Antibody variants against a heavy metal-associated domain protein

The target is a heavy metal-associated domain protein from the Terrabacteria group.

Target sequence: MSKLILEIDGMSCSNCVRHVEAALLDVDGVDVLEVEVGRAVVDTEVDEDTLRDALEEVGYELVSIED

Starting antibody Fv, with each chain numbered sequentially: VH: EVQLVESGGGLVQPGGSLRLSCAASGFTSHLYTMNWVRQAPGKGLEWVGEIYKGINEETTHYAESVKGRFTISRDDSKNSLYLQMNSLKTEDTAVYYCARFLILFLKRRSPEEYADPWGQGTTVTVSS VL: DIVMTQTPLSLSVTPGQPASISCKSSQSLQGLLGRNLLNWVLQKPGQSPQRLIYEVSNRDSGVPDRFSGSGSGTDFTLKISRVEAEDVGVYYCMQVFDGYTFGQGTKLEIK

Here is the predicted structure of the unmutated complex.
Amino acid sequence: MSKLILEIDGMSCSNCVRHVEAALLDVDGVDVLEVEVGRAVVDTEVDEDTLRDALEEVGYELVSIED
Amino acid sequence: EVQLVESGGGLVQPGGSLRLSCAASGFTSHLYTMNWVRQAPGKGLEWVGEIYKGINEETTHYAESVKGRFTISRDDSKNSLYLQMNSLKTEDTAVYYCARFLILFLKRRSPEEYADPWGQGTTVTVSS
Amino acid sequence: DIVMTQTPLSLSVTPGQPASISCKSSQSLQGLLGRNLLNWVLQKPGQSPQRLIYEVSNRDSGVPDRFSGSGSGTDFTLKISRVEAEDVGVYYCMQVFDGYTFGQGTKLEIK
């Protein structure tokens, strides 16, 4: 698995980008390629539940994963 | 252990310029911002500004009191943080600290990783 | 900018007595994460500042349990249950919600 596009709810401002970026970078096996409001791109083989748990810890919801 | 060491302070006339440096280890993490904080003689702490290096871009923010006059930059290859101070005023006289602040506390991290180290400070005096 | 207002600005305390410092912010420090982004910083005489408490109530490593923080929204309190001589210095509340802003500081002295 190469690139995943994460759709993320709860990101209402640019400061949220730092928080999502930090939460995802803290997960072993996740290479964070891009973060913007509502969306992140990662390169990982870590499962969806692990990504969801990391985002929920800091108050954001993983809505969907593409690719 | 993270260590921050400031240098470059001195005496400068009003209207002059000065560049401060901070030698730092470990500030390349996306979990931290690098900051300048100052303390005028006999006064409290005043945040000056920050620089954050995200995945895609580097952002800076400044206190209104210094906006347009001060510029923060970093050079990761030298593990260095800089404060370029232009158009200095007597009210800029202070001890200047560099500091690393954690942007977000995560339960998975150990207490030691939560440190916000500060340097020892460097003194800037702006007077005629 | 968020304004942080501390009271009192100065305390003189007999050793063994409690101390309490109030900090009020000009706007809520509760972020989208549901966390209150307020820290306490201590500057001991002749030393650089050091963080004491993060996110209202979490003591940093090595901070004695006689220090406690509480509050939410705009009103925050730092308490020292029994002041000791090593507690002298200036205590600052620090908002970390939108940029950074320090309160004016509270100087703690021993009577």

Every structure and every effect on binding described here is computed, and none has been measured.

The first mutant carries heavy-chain E50N. In the starting design, this CDR-H2 glutamate forms a salt bridge with target R18. Computed binding goes down, and the starting design remains the current lead. The asparagine cannot be placed with confidence, so its contacts are unknown, but losing the negative charge opposite the arginine is a likely cause.

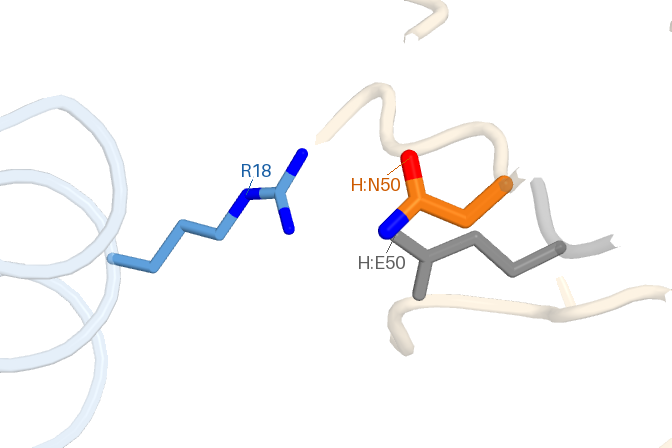
Heavy-chain E50N beside target R18, with the old side chain in gray, the new one in orange and the target in blue. The close-ups each come from a single predicted structure, whose polar contacts are dashed; the text goes by what most predictions agree on, which may be fewer bonds.

Heavy-chain L104V shortens a CDR-H3 side chain that rests against target H19 and V58. The substitution is predicted to stabilize the complex, and this mutant becomes the current lead. Valine keeps both partners, while new packing appears elsewhere: heavy-chain T33 against target R18, heavy-chain I103 against target H19, and light-chain L32 against target D9. The smaller residue probably lets the surrounding loops settle closer to the target.

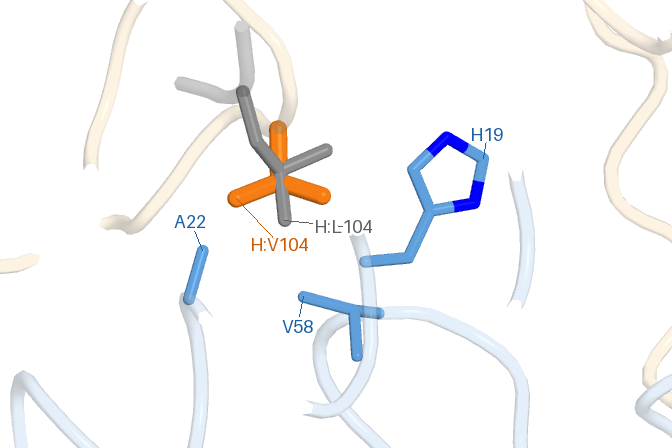
Heavy-chain L104V with target H19, A22 and V58.

In CDR-L3, light-chain F97M replaces a phenylalanine that lies against target C13 and hydrogen bonds through its backbone to target N15. Computed binding is essentially unchanged, so F97 stays. Methionine makes the same two contacts, although heavy-chain T33 parts from target R18. A flexible hydrophobic chain appears to serve about as well as a ring here.

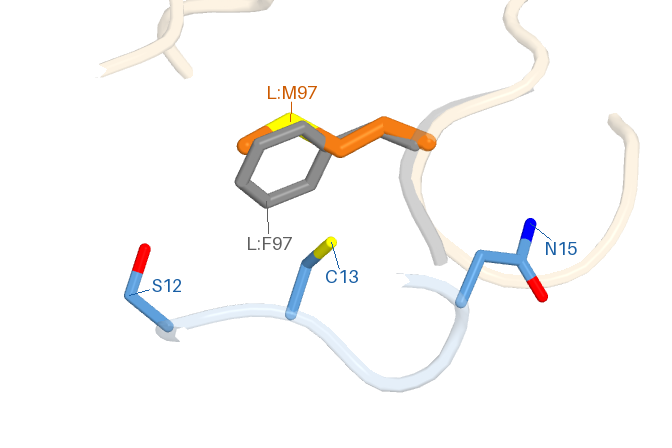
Light-chain F97M with target S12, C13 and N15.

The next mutant combines heavy-chain H30W in CDR-H1 with light-chain G31L in CDR-L1. The histidine touches target A22 and L25, and the glycine has no lasting contact. Computed binding goes up sharply, and both substitutions join the current lead. Tryptophan covers target A22, L25 and now D26, while leucine reaches target C13 and Y60. Heavy-chain K107 also gains packing against target E57, and light-chain F97 adds contact with target S12 and a backbone-to-backbone hydrogen bond with target N15. Both larger side chains plausibly bury more surface, but their shares of the gain cannot be separated.

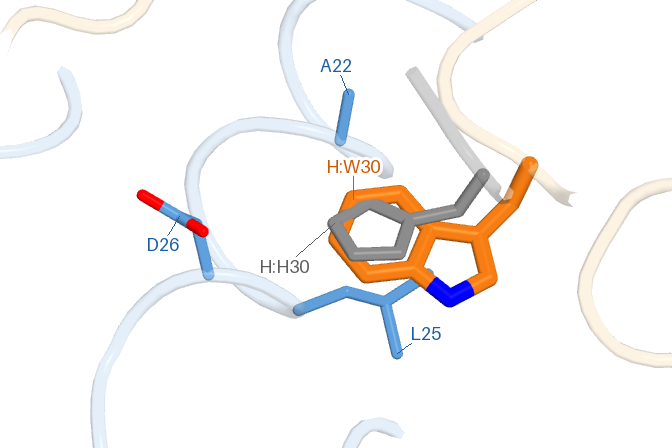
Heavy-chain H30W with target A22, L25 and D26.

Light-chain L32P alters a CDR-L1 leucine that sits against target D9 and G10. The change is predicted to destabilize the complex and is dropped. Proline touches only G10. Light-chain F97 loses its two newly gained contacts, and light-chain R35 moves its hydrogen bond from the backbone of target V58 to that of E57. Proline may both cover less surface and constrain the loop in a way that disturbs its neighbors.

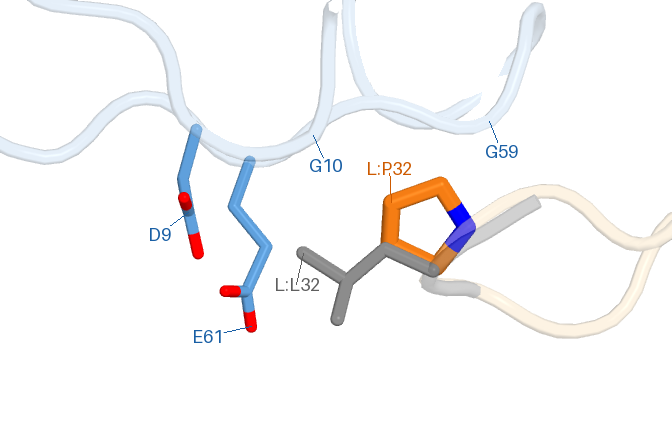
Light-chain L32P with target D9, G10, G59 and E61.

Heavy-chain I55K puts a positive charge in CDR-H2, where isoleucine contacts target E21, V32 and E34 and makes a backbone hydrogen bond to E21. The prediction is about level with the current lead, which keeps I55. Lysine preserves the backbone bond, lies against target L25 and forms a salt bridge with target D31, while heavy-chain H61 loses a hydrogen bond to target R18. The gains and losses seem to cancel.

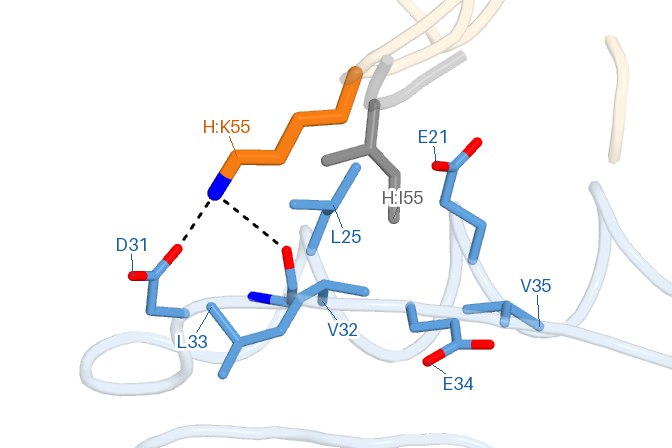
Heavy-chain I55K with target E21, L25 and D31 through V35.

Heavy-chain I103F enlarges a CDR-H3 residue that packs against target R18 and H19 and bonds to H19 through its backbone. Computed binding goes down steeply, so isoleucine is retained. Phenylalanine keeps these contacts and even adds target A22, but heavy-chain H61 loses its bond to target R18 and heavy-chain L106 leaves target A23. The ring is probably too bulky for this spot on the helix. An extra contact need not mean a better fit.

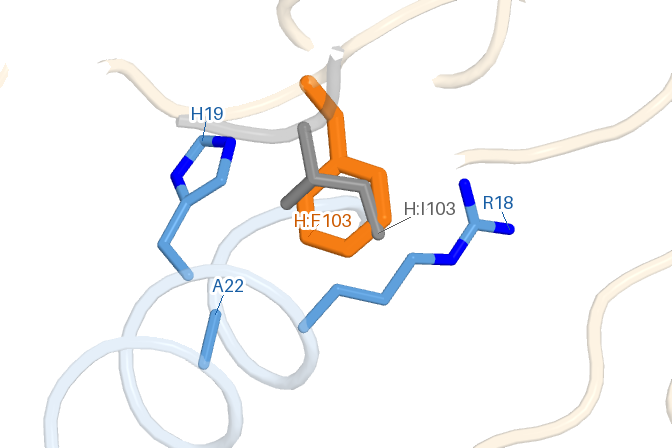
Heavy-chain I103F with target R18, H19 and A22.

Light-chain L37K changes a CDR-L1 leucine that only grazes target C13 and H19. The modelled complex is less stable, and the current lead stands. Lysine just brushes H19, and light-chain R35 gains a bond to the backbone of target E57. The heavy chain, however, loses the hydrogen bonds from H61 to target R18 and from I103 to target H19, along with the packing of L106 against target A23. A charge near the meeting point of the two chains may shift how they sit on the target.

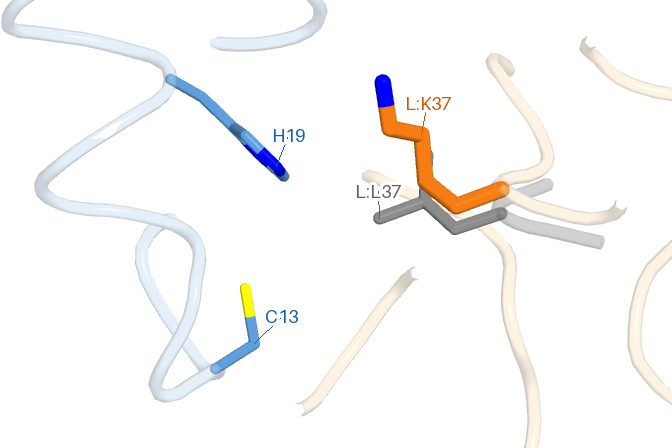
Light-chain L37K with target C13 and H19.

Heavy-chain I55E and L106H come together. I55 contacts target E21, V32 and E34, while L106 in CDR-H3 covers target A22, A23 and D26. The pair is predicted to destabilize the complex, and neither is kept. Glutamate holds the backbone bond to target E21 and shifts its packing to L25; histidine turns to target E57, touching it and forming a hydrogen bond. Heavy-chain V104 gains target A22, but heavy-chain H61, I103 and K107 each lose an interaction. Either an acid near target glutamates or the loss of leucine from the helix surface could be responsible.

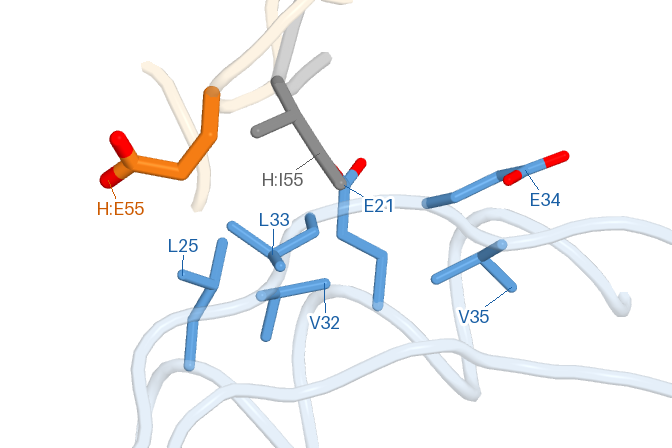
Heavy-chain I55E with target E21, L25 and V32 through V35.

Another double mutant carries light-chain L32H and D98S. The leucine touches target D9 and G10, and the CDR-L3 aspartate lies against target S14, hydrogen bonding to both its side chain and its backbone. Computed binding goes down, leaving the current lead in place. Histidine keeps target G10, gives up D9 and bonds to E61, while serine retains only a hydrogen bond to target S14. The looser hold on S14 or the lost D9 packing may explain the decline.

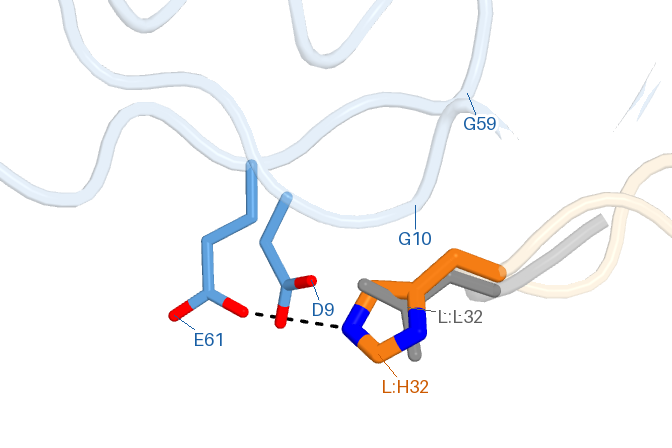
Light-chain L32H with target D9, G10, G59 and E61.

Light-chain L33E introduces an acid where a CDR-L1 leucine meets target E56, G59 and Y60. It is predicted to destabilize the complex and is set aside. Glutamate touches only G59, and neighboring light-chain L32 loses target D9. A carboxylate is likely a poor replacement for nonpolar packing, especially next to target E56.

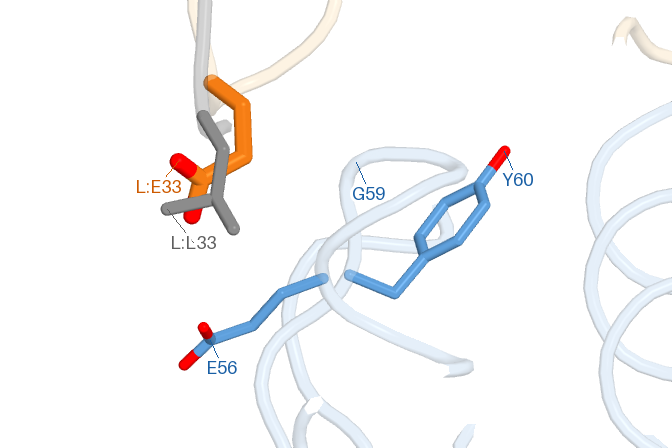
Light-chain L33E with target E56, G59 and Y60.

Heavy-chain Y52E and I103V change two residues that lie against target R18. The CDR-H2 tyrosine also hydrogen bonds to target E21, and the isoleucine also contacts target H19. With this pair, computed binding goes down, and neither is carried forward. Valine keeps the isoleucine's contacts, and glutamate forms a salt bridge with target R18, but the E21 bond disappears and heavy-chain W30 loses target A22, L25 and D26. The new ion pair apparently cannot repay these losses, though neither substitution can be blamed alone.

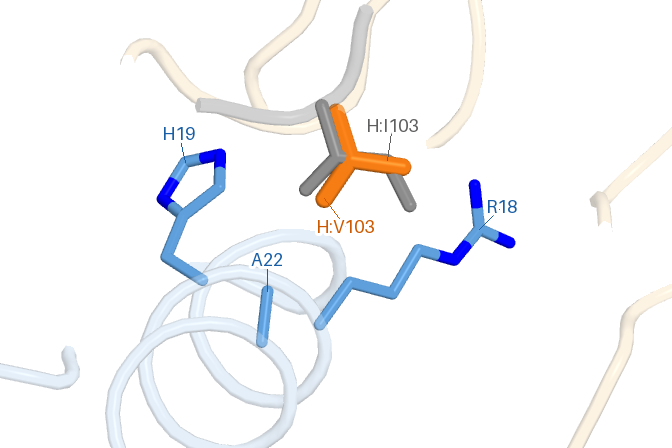
Heavy-chain I103V with target R18, H19 and A22.

Heavy-chain R108G removes a CDR-H3 side chain that bonds to the backbone of target D26 and forms a salt bridge with target D28. Computed binding hardly moves, and the current lead keeps its arginine. Glycine makes no persistent contact, so the contacts alone do not explain the result. Exposed polar interactions often contribute little because water competes for the same groups, which may be the case here.

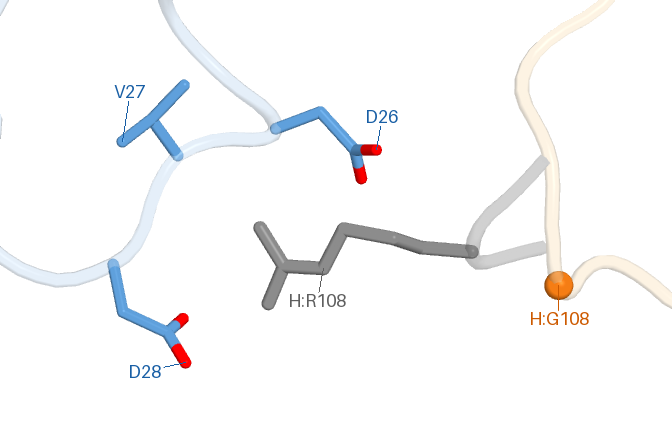
Heavy-chain R108G with target D26, V27 and D28.

Light-chain D98K reverses the charge of the aspartate that holds target S14 by side chain and backbone. The substitution is predicted to destabilize the complex, so D98 remains. Lysine only skims target S14 and N15, and light-chain R35 switches from the backbone of target V58 to that of E57. The likely problem is that a lysine side chain cannot accept hydrogen bonds as aspartate does.

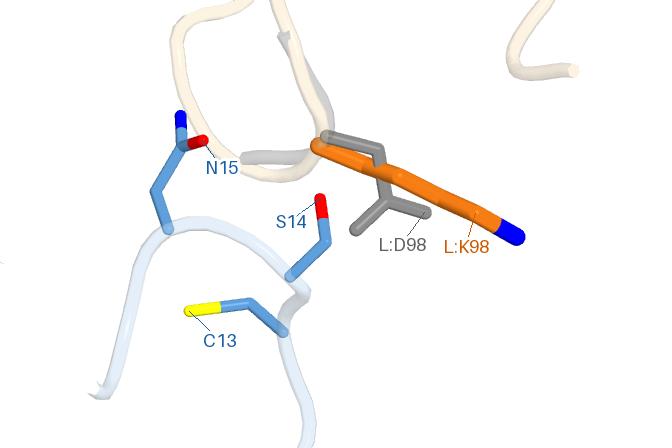
Light-chain D98K with target C13, S14 and N15.

Heavy-chain W30Y and Y52F exchange aromatic rings at two sites. W30 covers target A22, L25 and D26, while Y52 rests on target R18 and bonds to E21. Predicted stability stays about the same, and the current lead is unchanged. Y30 keeps the tryptophan's partners and adds a hydrogen bond to target D26, which heavy-chain R108 now also packs against. F52 touches target R18 and E21 without a hydrogen bond. Aromatic packing may be what matters at both sites, although opposing effects could be cancelling.

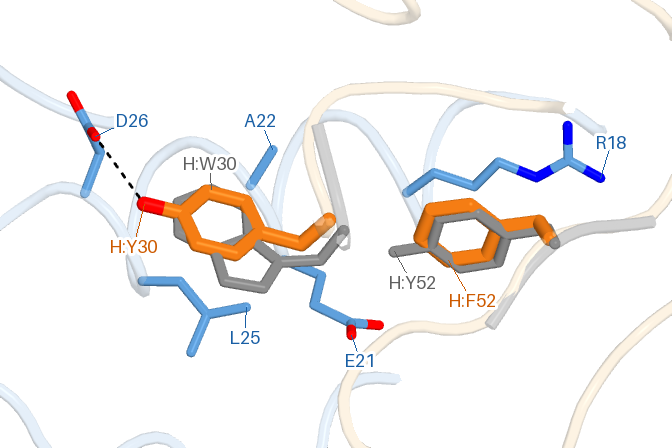
Heavy-chain W30Y and Y52F with target R18, E21, A22, L25 and D26.

Heavy-chain V104L restores the starting leucine where valine contacts target H19 and V58. Computed binding goes down by a large margin, and valine stays. Leucine has the same partners, but the surroundings rearrange. Contacts form with target D26 and G59, while heavy-chain L106 leaves target A23 and light-chain R35 and V96 lose their hydrogen bonds to target V58 and N15, respectively. Together with the earlier L104V mutant, this suggests a space that fits valine better than the longer leucine.

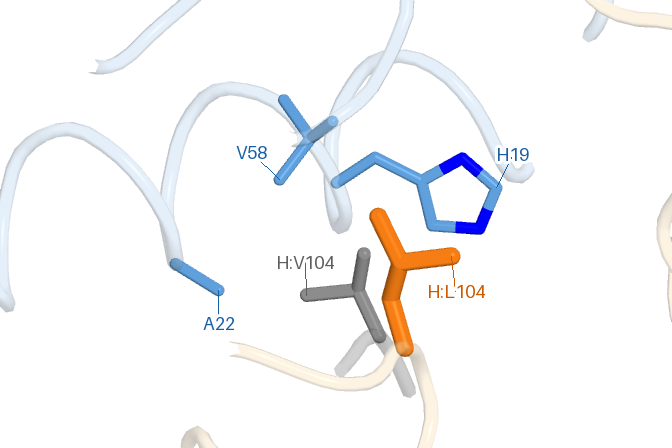
Heavy-chain V104L with target H19, A22 and V58.

Light-chain G99L adds a side chain to a CDR-L3 glycine whose backbone bonds to target N15. It is predicted to stabilize the complex and enters the current lead. The backbone now bonds to both target S14 and N15, and light-chain R35 gains a bond to the backbone of target E57, although heavy-chain H61 loses its bond to target R18. Since the leucine side chain shows no packing against the target, it may act by favoring a suitable loop shape.

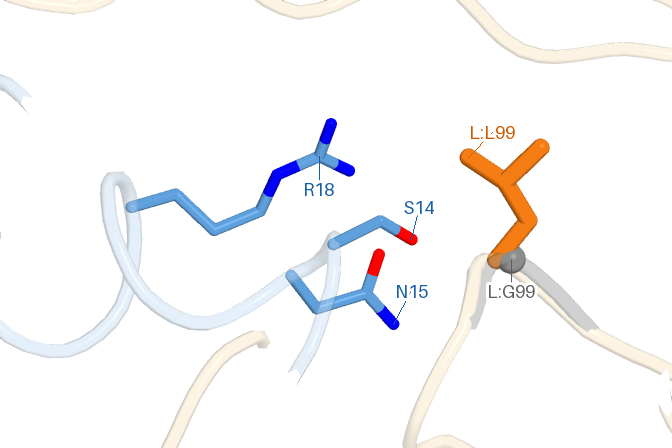
Light-chain G99L with target S14, N15 and R18.

This mutant is the best design of the series, with computed binding far above that of the start. It carries heavy-chain H30W and L104V and light-chain G31L and G99L.

Final sequences: VH: EVQLVESGGGLVQPGGSLRLSCAASGFTSWLYTMNWVRQAPGKGLEWVGEIYKGINEETTHYAESVKGRFTISRDDSKNSLYLQMNSLKTEDTAVYYCARFLIVFLKRRSPEEYADPWGQGTTVTVSS VL: DIVMTQTPLSLSVTPGQPASISCKSSQSLQLLLGRNLLNWVLQKPGQSPQRLIYEVSNRDSGVPDRFSGSGSGTDFTLKISRVEAEDVGVYYCMQVFDLYTFGQGTKLEIK

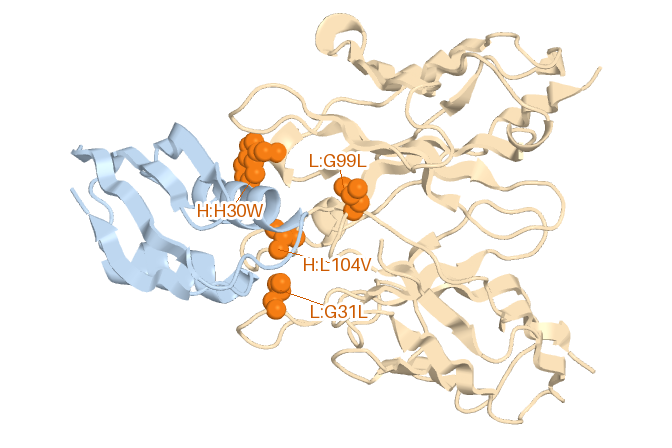
The final complex, with the target in pale blue, the antibody in pale orange and the side chains that differ from the start as orange spheres.

Against this target, the predictions favor a heavy chain that fits closely along the helix from target R18 to D26. That means an acid at heavy-chain position 50 opposite target R18, aromatic rings at heavy-chain 30 and 52, and compact branched side chains in CDR-H3, with isoleucine at 103 and valine at 104. Heavy-chain L106 covers the same helix, though it is never varied alone. On the light chain, they favor leucines at 31 to 33 against the target surface around G10 and Y60, aspartate at 98 to hold target S14, and leucine over glycine at 99.

The predictions tolerate lysine at heavy-chain 55, glycine at heavy-chain 108 and methionine at light-chain 97. They argue most strongly against extra bulk at heavy-chain 103 and 104, and also against asparagine at heavy-chain 50, proline at light-chain 32, glutamate at light-chain 33, and lysine at light-chain 37 or 98.